# Antibody substitutions against a bL12 C-terminal domain-containing protein

The target was large ribosomal subunit protein bL12 C-terminal domain-containing protein, or possibly one domain of it.

Target sequence: MEGEYFALVCDGVPILVVLTDTGPNLLEAVKVVSRHTGLSLWHSKLLLGDLPATLLDDVTGDRAERLITDLRTVGAAAEIRYR

Starting antibody Fv, numbered sequentially along each chain: VH: EVQLVQSGPELKKPGASVKVSCKASGYTSTIYDINWVRQAPGQGLEWMGWIFVAKDLITYADDFKGRFVFSLDTSVSTAYLQISSLKAEDTAVYYCERVDTEVNWGQGTLVTVSS VL: DIQVTQSPSSLSASVGDRVTITCITSTDDGFEHNWYQQKPGKVPKLLISGDFTLRPGVPSRFSGSGSGTDFTLTISSLQPEDVATYYCLQHYEELMTFGQGTKVEIK

Folding the sequences together gives this model.
């Protein structure tokens, strides 16, 4: 899929970001999730307690990519899903 | 952009019940919190509790356990605050706040309890 | 219960002054403090969240700082539109508690 072109063509399709692995440092992953979701640290921790966990739904590809990139820096893994 | 529209002002007698609504419009996200905050006339903000929508969890602050009930109807994107056995001290503006990457407040609902 | 004490309860300052509002909490949660602004007759607005993050659209003259139980909101150069009551909010696990508020006026 092409970057900006795909985002424009698919802007009506729900984009999800799903966490599949919290990585070696749960607290750092929780902090990243809290920053990107706006949830409290407590609710972010609860969200990460059941993997796979939907972190964002109905968001732009740019937001999704920023979250996935930040999670990768702390050793966590997430993926984009459609539908 | 999400907008929160609350139900109109209520005038009630002690012992009655009231149900305040808070309707969200603009999109369909499910990853958010809803807070309820009250402000008595001339007083500060008081956190009542929250709904963690993603996990369907509700937390009440200690002073609001009992007569205060939060609920959410996702089919109409509307949160509710029900207050039973109303007392004069329940007179306040009640706010809903939706928290995700944006923070949006309802306009407030004045509930007046007087005999 | 978690106790949150703001000081001062009110202040009056001139345009351009540096204003500091302090919030002291009864427990050290380490990293989750919010600051709200409520202008007269308006709904509250979140200024600073989490790890002292300035919310989008909030002027850069606002900043948060602190550690342990002591937290501070600073307005580096007070403007007329900053007349409001300011509240800190402490998160402790699933619970949150507002400070009693600080009313800021222009002298």
């Amino acid at each position: 899929m092409e970057g900006e072109y795909f985002a424009l063509v698919c802007d009506g399709v729900p984009i999800l970001v799903v966490l599949t692995d919290t990585g070696p440092n749960l607290l750092e992953a929780v902090k990243v999730v809290s920053r990107h979701t706006g949830l409290s640290l407590w609710h972010s921790k609860l969200l990460l307690g059941d993997l796979p966990a939907t972190l964002l739904d109905d968001v732009t590809g740019d937001r999704a990519e920023r979250l996935i990139t930040d999670l990768r820096t702390v050793g966590a893994a997430a993926e984009i899903r459609y539908r | 952009e999400v907008q929160l529209v609350q139900s109109g002002p209520e005038l009630k007698k002690p012992g009655a019940s009231v149900k305040v609504s808070c309707k969200a419009s603009g999109y369909t996200s499910t990853i958010y919190d809803i807070n309820w905050v009250r402000q008595a006339p001339g007083q500060g903000l008081e956190w009542m509790g929250w709904i963690f929508v993603a996990k369907d969890l509700i937390t009440y602050a200690d002073d609001f356990k009992g007569r205060f009930v939060f609920s959410l109807d996702t089919s109409v994107s509307t949160a509710y605050l029900q207050i039973s056995s109303l007392k004069a001290e329940d007179t306040a503006v009640y706010y809903c706040e939706r928290v995700d990457t944006e923070v949006n407040w309802g306009q407030g609902t004045l509930v007046t309890v007087s005999s | 219960d978690i106790q949150v004490t703001q000081s001062p309860s009110s202040l009056s300052a001139s345009v351009g002054d540096r204003v500091t509002i302090t919030c002291i909490t009864s427990t050290d949660d380490g990293f989750e403090h919010n600051w709200y602004q409520q202008k007269p007759g308006k709904v509250p607005k979140l200024l600073i969240s989490g790890d002292f993050t300035l919310r989008p659209g909030v002027p850069s003259r606002f900043s948060g700082s602190g550690s342990g139980t002591d937290f501070t909101l600073t307005i580096s150069s007070l403007q007329p539109e900053d007349v409001a009551t300011y509240y800190c909010l402490q998160h402790y696990e699933e619970l949150m508690t507002f400070g009693q508020g600080t009313k800021v006026e222009i002298k």

All structures and outcomes here came from computation, so they are plausible predictions that no experiment has checked.

## Heavy-chain Thr28 to Asn and Tyr32 to His

Per the model, heavy-chain Thr28 to Asn with Tyr32 to His probably impaired recognition of the target, so the starting antibody remained the working design. Both positions lay in CDR-H1. Thr28 had hydrogen-bonded to the target's Asp58, whereas Asn found no steady partner. His32, like the tyrosine before it, only grazed the target's Leu39, and heavy-chain Phe52 stopped packing against that leucine. The lost hydrogen bond was a plausible cause, though neither substitution was tested alone.

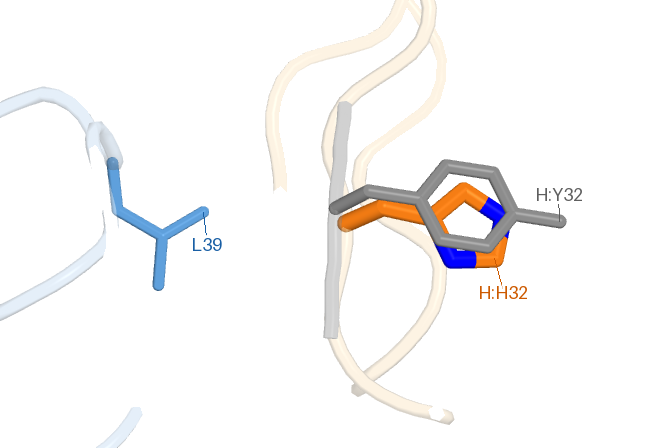
Heavy-chain Tyr32 to His near the target's Leu39, with the old side chain in gray, the new one in orange and target residues in blue. Dashes in these pictures mark polar contacts in a single prediction; the text counts only contacts that most of the models share.

## Heavy-chain Lys55 to Tyr and light-chain Glu93 to Gln

The variant with heavy-chain Lys55 to Tyr and light-chain Glu93 to Gln looked, in the prediction, like a far worse binder than the working design. Lys55, in CDR-H2, had rested against the target's Leu47 and formed a salt bridge with its Asp50. Tyrosine packed against Leu46 and Leu47 but had no positive charge for the aspartate. In CDR-L3, Gln93 lay against the target's Trp42 as glutamate had. Extra hydrophobic contact apparently could not replace the salt bridge, although the light-chain change may also have mattered.

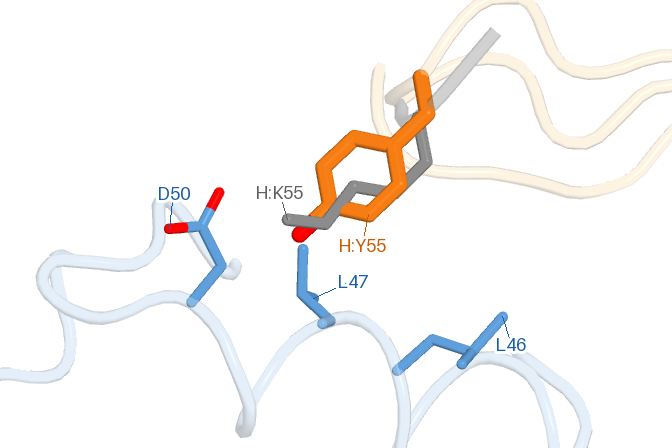
Heavy-chain Lys55 to Tyr beside the target's Leu46, Leu47 and Asp50.

## Heavy-chain Thr101 to Ile

The binder was changed by heavy-chain Thr101 to Ile, in CDR-H3. Predicted binding improved, and this candidate became the working design. Threonine had packed against the target's Thr37 and Arg63, hydrogen-bonded to Arg63, and made a backbone-to-backbone hydrogen bond with Thr37. Isoleucine kept the backbone bond and the packing on Arg63, while giving up the other contacts. Arginine has a long hydrocarbon stem, which may have suited this similarly branched but greasier neighbor.

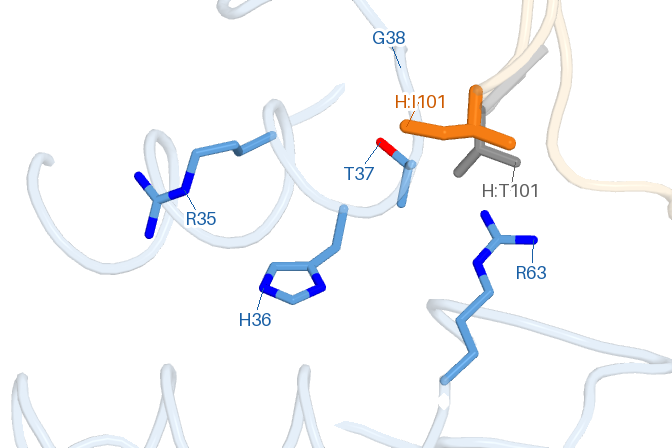
Heavy-chain Thr101 to Ile with the target's Arg35, His36, Thr37, Gly38 and Arg63.

## Heavy-chain Asp33 to Gly

Heavy-chain Asp33 to Gly sent predicted binding far below that of the working design. This CDR-H1 aspartate had hydrogen-bonded to His43 on a target helix, and glycine made no steady contact. The pose shifted, with heavy-chain Thr30 losing its backbone hydrogen bond to the target's Asp57 and heavy-chain Ile31 leaving the target's Thr37 and Leu55. Some new packing formed elsewhere, but the result suggested that position 33 helped hold the whole loop in place.

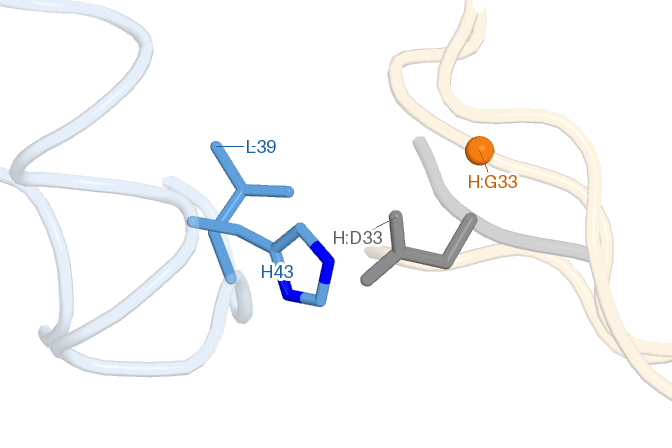
Heavy-chain Asp33 to Gly near the target's Leu39 and His43.

## Heavy-chain Phe52 to Asp and light-chain Glu94 to Tyr

According to the model, heavy-chain Phe52 to Asp with light-chain Glu94 to Tyr probably did severe harm to recognition. The CDR-H2 phenylalanine had covered a largely hydrophobic patch formed by the target's Leu39, His43, Leu46 and Leu47. Aspartate merely brushed His43. In CDR-L3, position 94 traded the target's Trp42 for Leu46. The pose moved, and heavy-chain Thr30 lost its hydrogen bonds to the target's Asp57. A small charged group was probably a poor match for those leucines, though the tyrosine could have shared the blame.

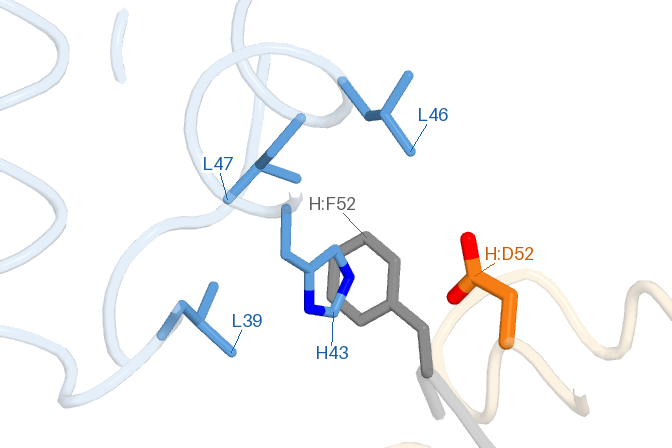
Heavy-chain Phe52 to Asp facing the target's Leu39, His43, Leu46 and Leu47.

## Heavy-chain Asp33 to Glu and light-chain Met96 to Gly

The candidate with heavy-chain Asp33 to Glu and light-chain Met96 to Gly looked like a better binder in the model, and both substitutions entered the working design. Glutamate, one methylene longer than aspartate, kept the hydrogen bond to the target's His43, added bonds to the side chain and backbone of Ser40, and packed against Leu39, Ser40 and His43. Position 96, in CDR-L3, had no steady target contact before or after. Elsewhere, light-chain Asp51 gained a salt bridge to the target's Lys31. The longer reach of the acid was an appealing explanation, but an indirect effect of the glycine remained possible.

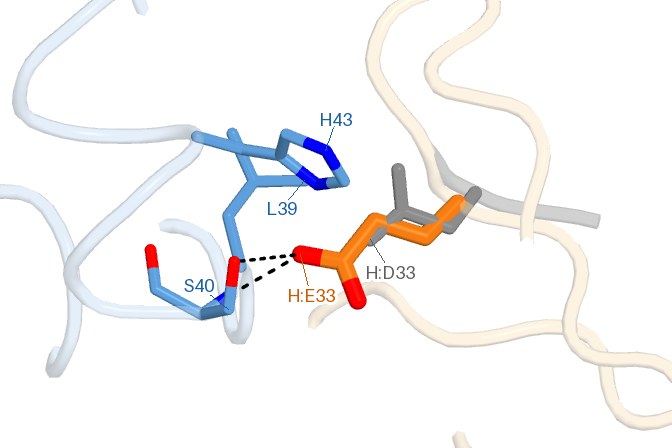
Heavy-chain Asp33 to Glu with the target's Leu39, Ser40 and His43.

## Heavy-chain Trp50 to Asn and light-chain Gly50 to Ala

The next candidate carried heavy-chain Trp50 to Asn and light-chain Gly50 to Ala. Its predicted binding was weaker than the working design's. The broad CDR-H2 tryptophan had lain against the target's Ser40 and His43, while asparagine scarcely reached His43. In CDR-L2, alanine firmed up a glancing contact with the target's Leu41. However, heavy-chain Glu33 lost a hydrogen bond to the target's Ser40, and light-chain Arg55 lost one to the backbone of the target's Gly38. The tryptophan may have both covered the surface and supported neighboring polar contacts.

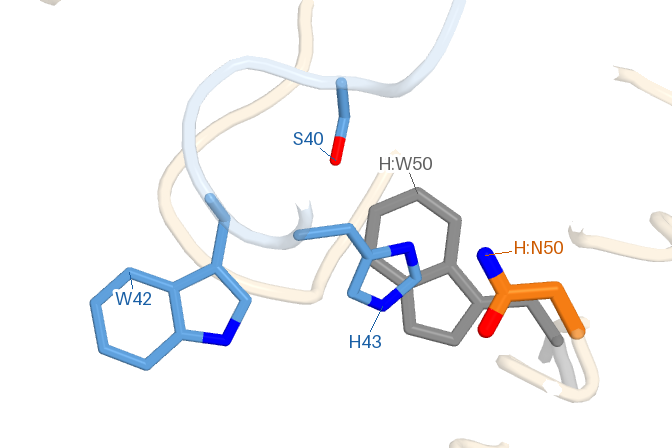
Heavy-chain Trp50 to Asn near the target's Ser40, Trp42 and His43.

## Heavy-chain Tyr32 to Thr and Ala54 to Gly

With heavy-chain Tyr32 to Thr and Ala54 to Gly, expected binding fell relative to the working design. Position 32 still only skimmed the target's Leu39, and position 54, in CDR-H2, lost its faint touch on the target's Leu47. Those small changes explained little. Nearby, heavy-chain Thr28 lost its bond to the target's Asp58 and heavy-chain Ile31 left the target's Leu55, so the substitutions may have acted through loop shape.

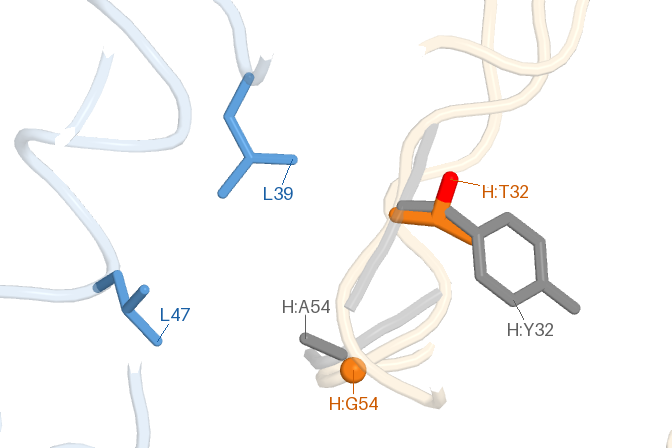
Heavy-chain Tyr32 to Thr and Ala54 to Gly with the target's Leu39 and Leu47.

## Light-chain Asp51 to Ala

The model indicated that light-chain Asp51 to Ala probably impaired recognition. This CDR-L2 aspartate had packed against the target's helical Lys31 and formed a salt bridge with it. Alanine, short and neutral, did neither, and light-chain Arg55 also lost its bond to the backbone of the target's Gly38. As the only substitution, it gave fairly direct evidence that the acid was useful here.

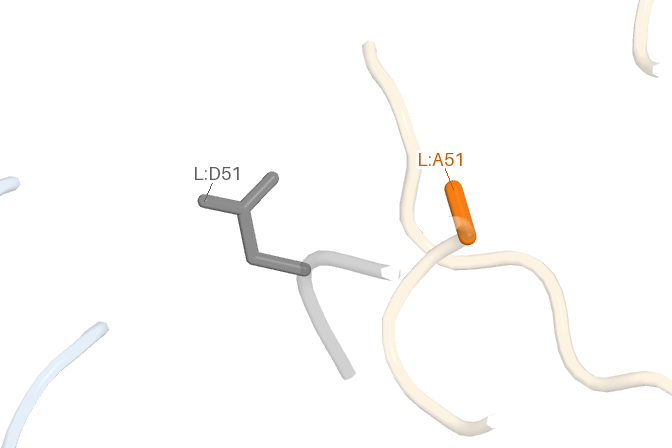
Light-chain Asp51 to Ala, with the old binder laid onto the new pose and no target residue close enough to draw.

## Heavy-chain Phe52 to Gln and Ile101 to Tyr

The heavy-chain Phe52 to Gln and Ile101 to Tyr variant was predicted to be a much poorer binder than the working design. Glutamine stayed against the target's His43 but abandoned Leu39 and Leu47. Tyr101 preserved the backbone bond to the target's Thr37 and the packing on Arg63. Heavy-chain Thr28 and Ser29 lost their bonds to the target's Asp58 and Asp57, respectively. As with aspartate, a polar residue at 52 left leucines uncovered, which probably hurt, although the bulk of Tyr101 could also have contributed.

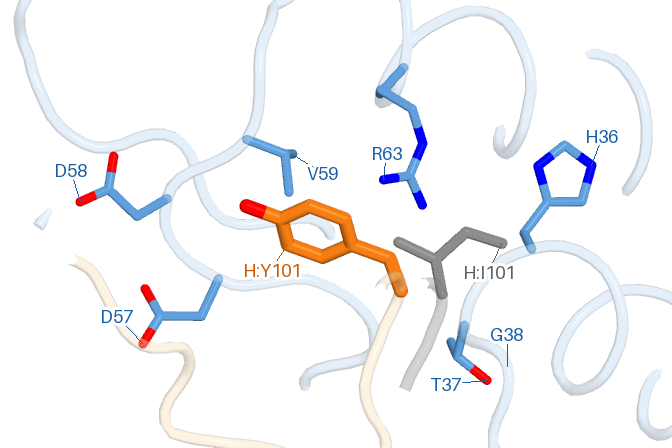
Heavy-chain Ile101 to Tyr among the target's His36, Thr37, Gly38, Asp57, Asp58, Val59 and Arg63.

## Heavy-chain Glu33 to Lys and Ile101 to Pro

Heavy-chain Glu33 to Lys and Ile101 to Pro were introduced together. What followed was a large drop in predicted binding. The model could not place this candidate with confidence, so its contacts were unknown. Lysine reversed the charge that had faced the target's Ser40 and His43, and proline, lacking an amide hydrogen, might have disrupted the backbone pairing with the target's Thr37. Either could have been responsible.

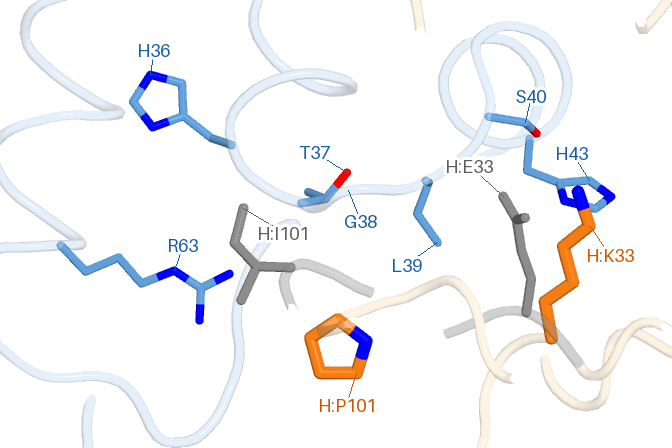
Heavy-chain Glu33 to Lys and Ile101 to Pro, laid onto the earlier design's pose near the target's Thr37, Ser40, His43 and Arg63.

## Heavy-chain Ser29 to Val

Heavy-chain Ser29 to Val brought computed binding down against the working design. The CDR-H1 serine had hydrogen-bonded to Asp57 in a target loop. Valine had no hydroxyl to offer and hardly met that residue. Heavy-chain Thr30 also lost its backbone bond to the same aspartate, and heavy-chain Ile31 its packing there, suggesting that these neighboring contacts depended on one another.

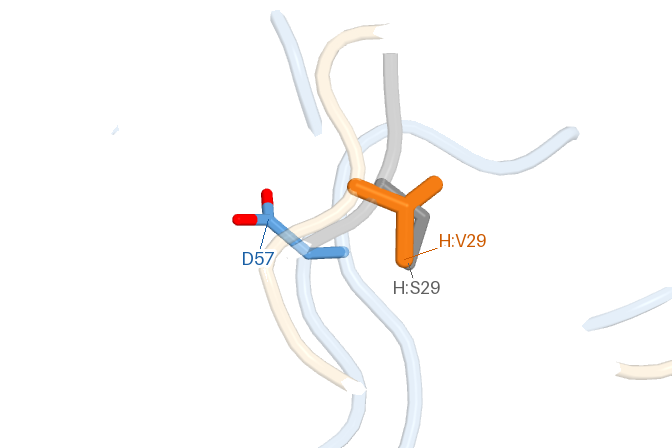
Heavy-chain Ser29 to Val beside the target's Asp57.

## Heavy-chain Glu33 to Gly

In the model, heavy-chain Glu33 to Gly probably weakened recognition a great deal. All of the glutamate's contacts with the target's Leu39, Ser40 and His43 disappeared, and the pose shifted. Heavy-chain Trp50 picked up a hydrogen bond to that histidine, but heavy-chain Ile101 lost its backbone bond to the target's Thr37. Echoing the earlier glycine here, this pointed to the acid as an anchor.

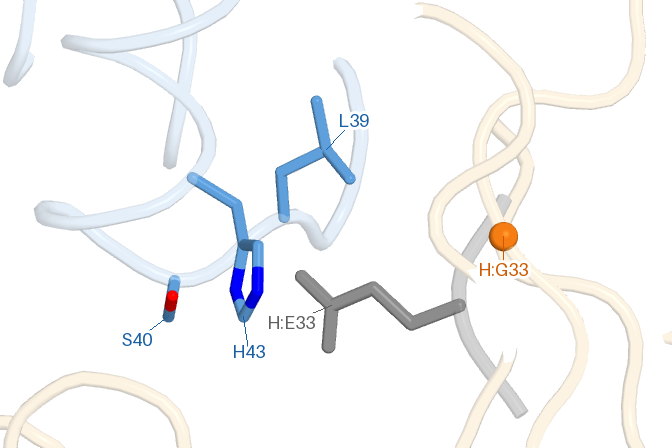
Heavy-chain Glu33 to Gly near the target's Leu39, Ser40 and His43.

## Heavy-chain Ala54 to Pro and Asp100 to Gly

The variant with heavy-chain Ala54 to Pro and Asp100 to Gly appeared to be a better binder in the prediction, and it became the working design. Before and after, position 54 only grazed the target's Leu47, and position 100, in CDR-H3, only grazed its Thr37 and Gly38. Heavy-chain Ile31 and Phe52 gained packing on the target's Leu39 and Leu46, respectively, while heavy-chain Glu33 and Lys55 each lost a leucine contact. These exchanges did not clearly explain the gain. Proline may have stiffened CDR-H2, or glycine may have let CDR-H3 settle.

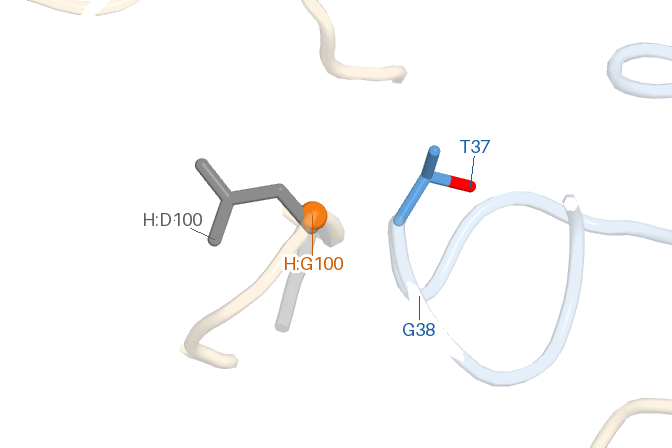
Heavy-chain Asp100 to Gly beside the target's Thr37 and Gly38.

## Heavy-chain Ser29 to Thr and light-chain Phe31 to Arg

This candidate combined heavy-chain Ser29 to Thr with light-chain Phe31 to Arg. Predicted binding stayed about level, and the working design was kept. Unlike valine, threonine retained a hydroxyl and the hydrogen bond to the target's Asp57. In CDR-L1, phenylalanine had packed against the target's Trp42, whereas arginine made no steady contact. That packing may have been dispensable, unless the threonine offset its loss.

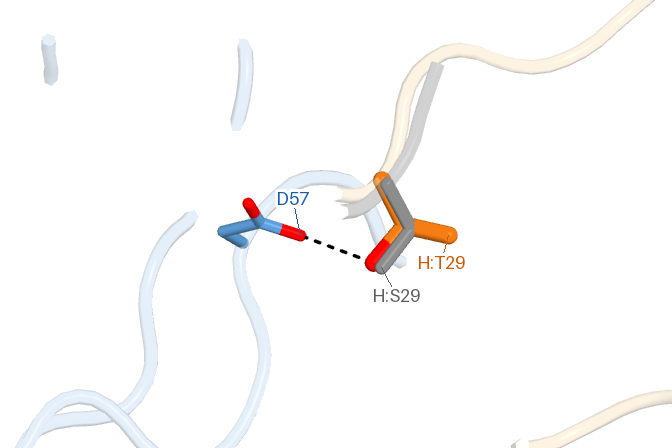
Heavy-chain Ser29 to Thr beside the target's Asp57.

## The resulting design

The best design carried heavy-chain Asp33 to Glu, Ala54 to Pro, Asp100 to Gly and Thr101 to Ile, plus light-chain Met96 to Gly. It was predicted to bind far better than the starting antibody, with a confidently modelled interface.

Final sequence: VH: EVQLVQSGPELKKPGASVKVSCKASGYTSTIYEINWVRQAPGQGLEWMGWIFVPKDLITYADDFKGRFVFSLDTSVSTAYLQISSLKAEDTAVYYCERVGIEVNWGQGTLVTVSS VL: DIQVTQSPSSLSASVGDRVTITCITSTDDGFEHNWYQQKPGKVPKLLISGDFTLRPGVPSRFSGSGSGTDFTLTISSLQPEDVATYYCLQHYEELGTFGQGTKVEIK

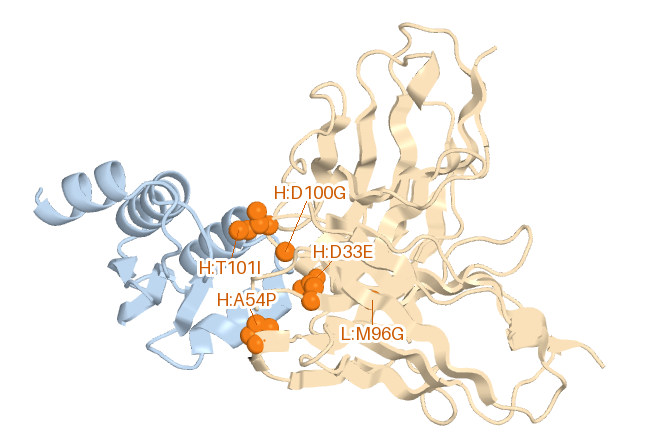
The whole final complex, with the target in pale blue, the binder in pale orange and side chains that differ from the start as orange spheres.

## What this target wants from a binder

The predictions favored an acid at heavy-chain position 33, facing the target's Ser40 and His43, with glutamate in the best design. They also favored the aromatic heavy-chain Trp50 and Phe52 over the target's His43 and the surface around it. At heavy-chain position 101, isoleucine was preferred to threonine, keeping the backbone bond to the target's Thr37 while packing against its Arg63.

Around that core, the model favored hydroxyl side chains at heavy-chain positions 28 to 30 for the target's Asp57 and Asp58, with heavy-chain Ile31 packing alongside. Complementary charges also persisted: heavy-chain Lys55 for the target's Asp50, and light-chain Asp51 for the target's Lys31.

The clearest predicted things to avoid were glycine at heavy-chain 33, valine at heavy-chain 29 and alanine at light-chain 51. Paired substitutions also argued, less directly, against polar replacements for heavy-chain Trp50 or Phe52, losing the charge at heavy-chain 55, and combining lysine at heavy-chain 33 with proline at 101.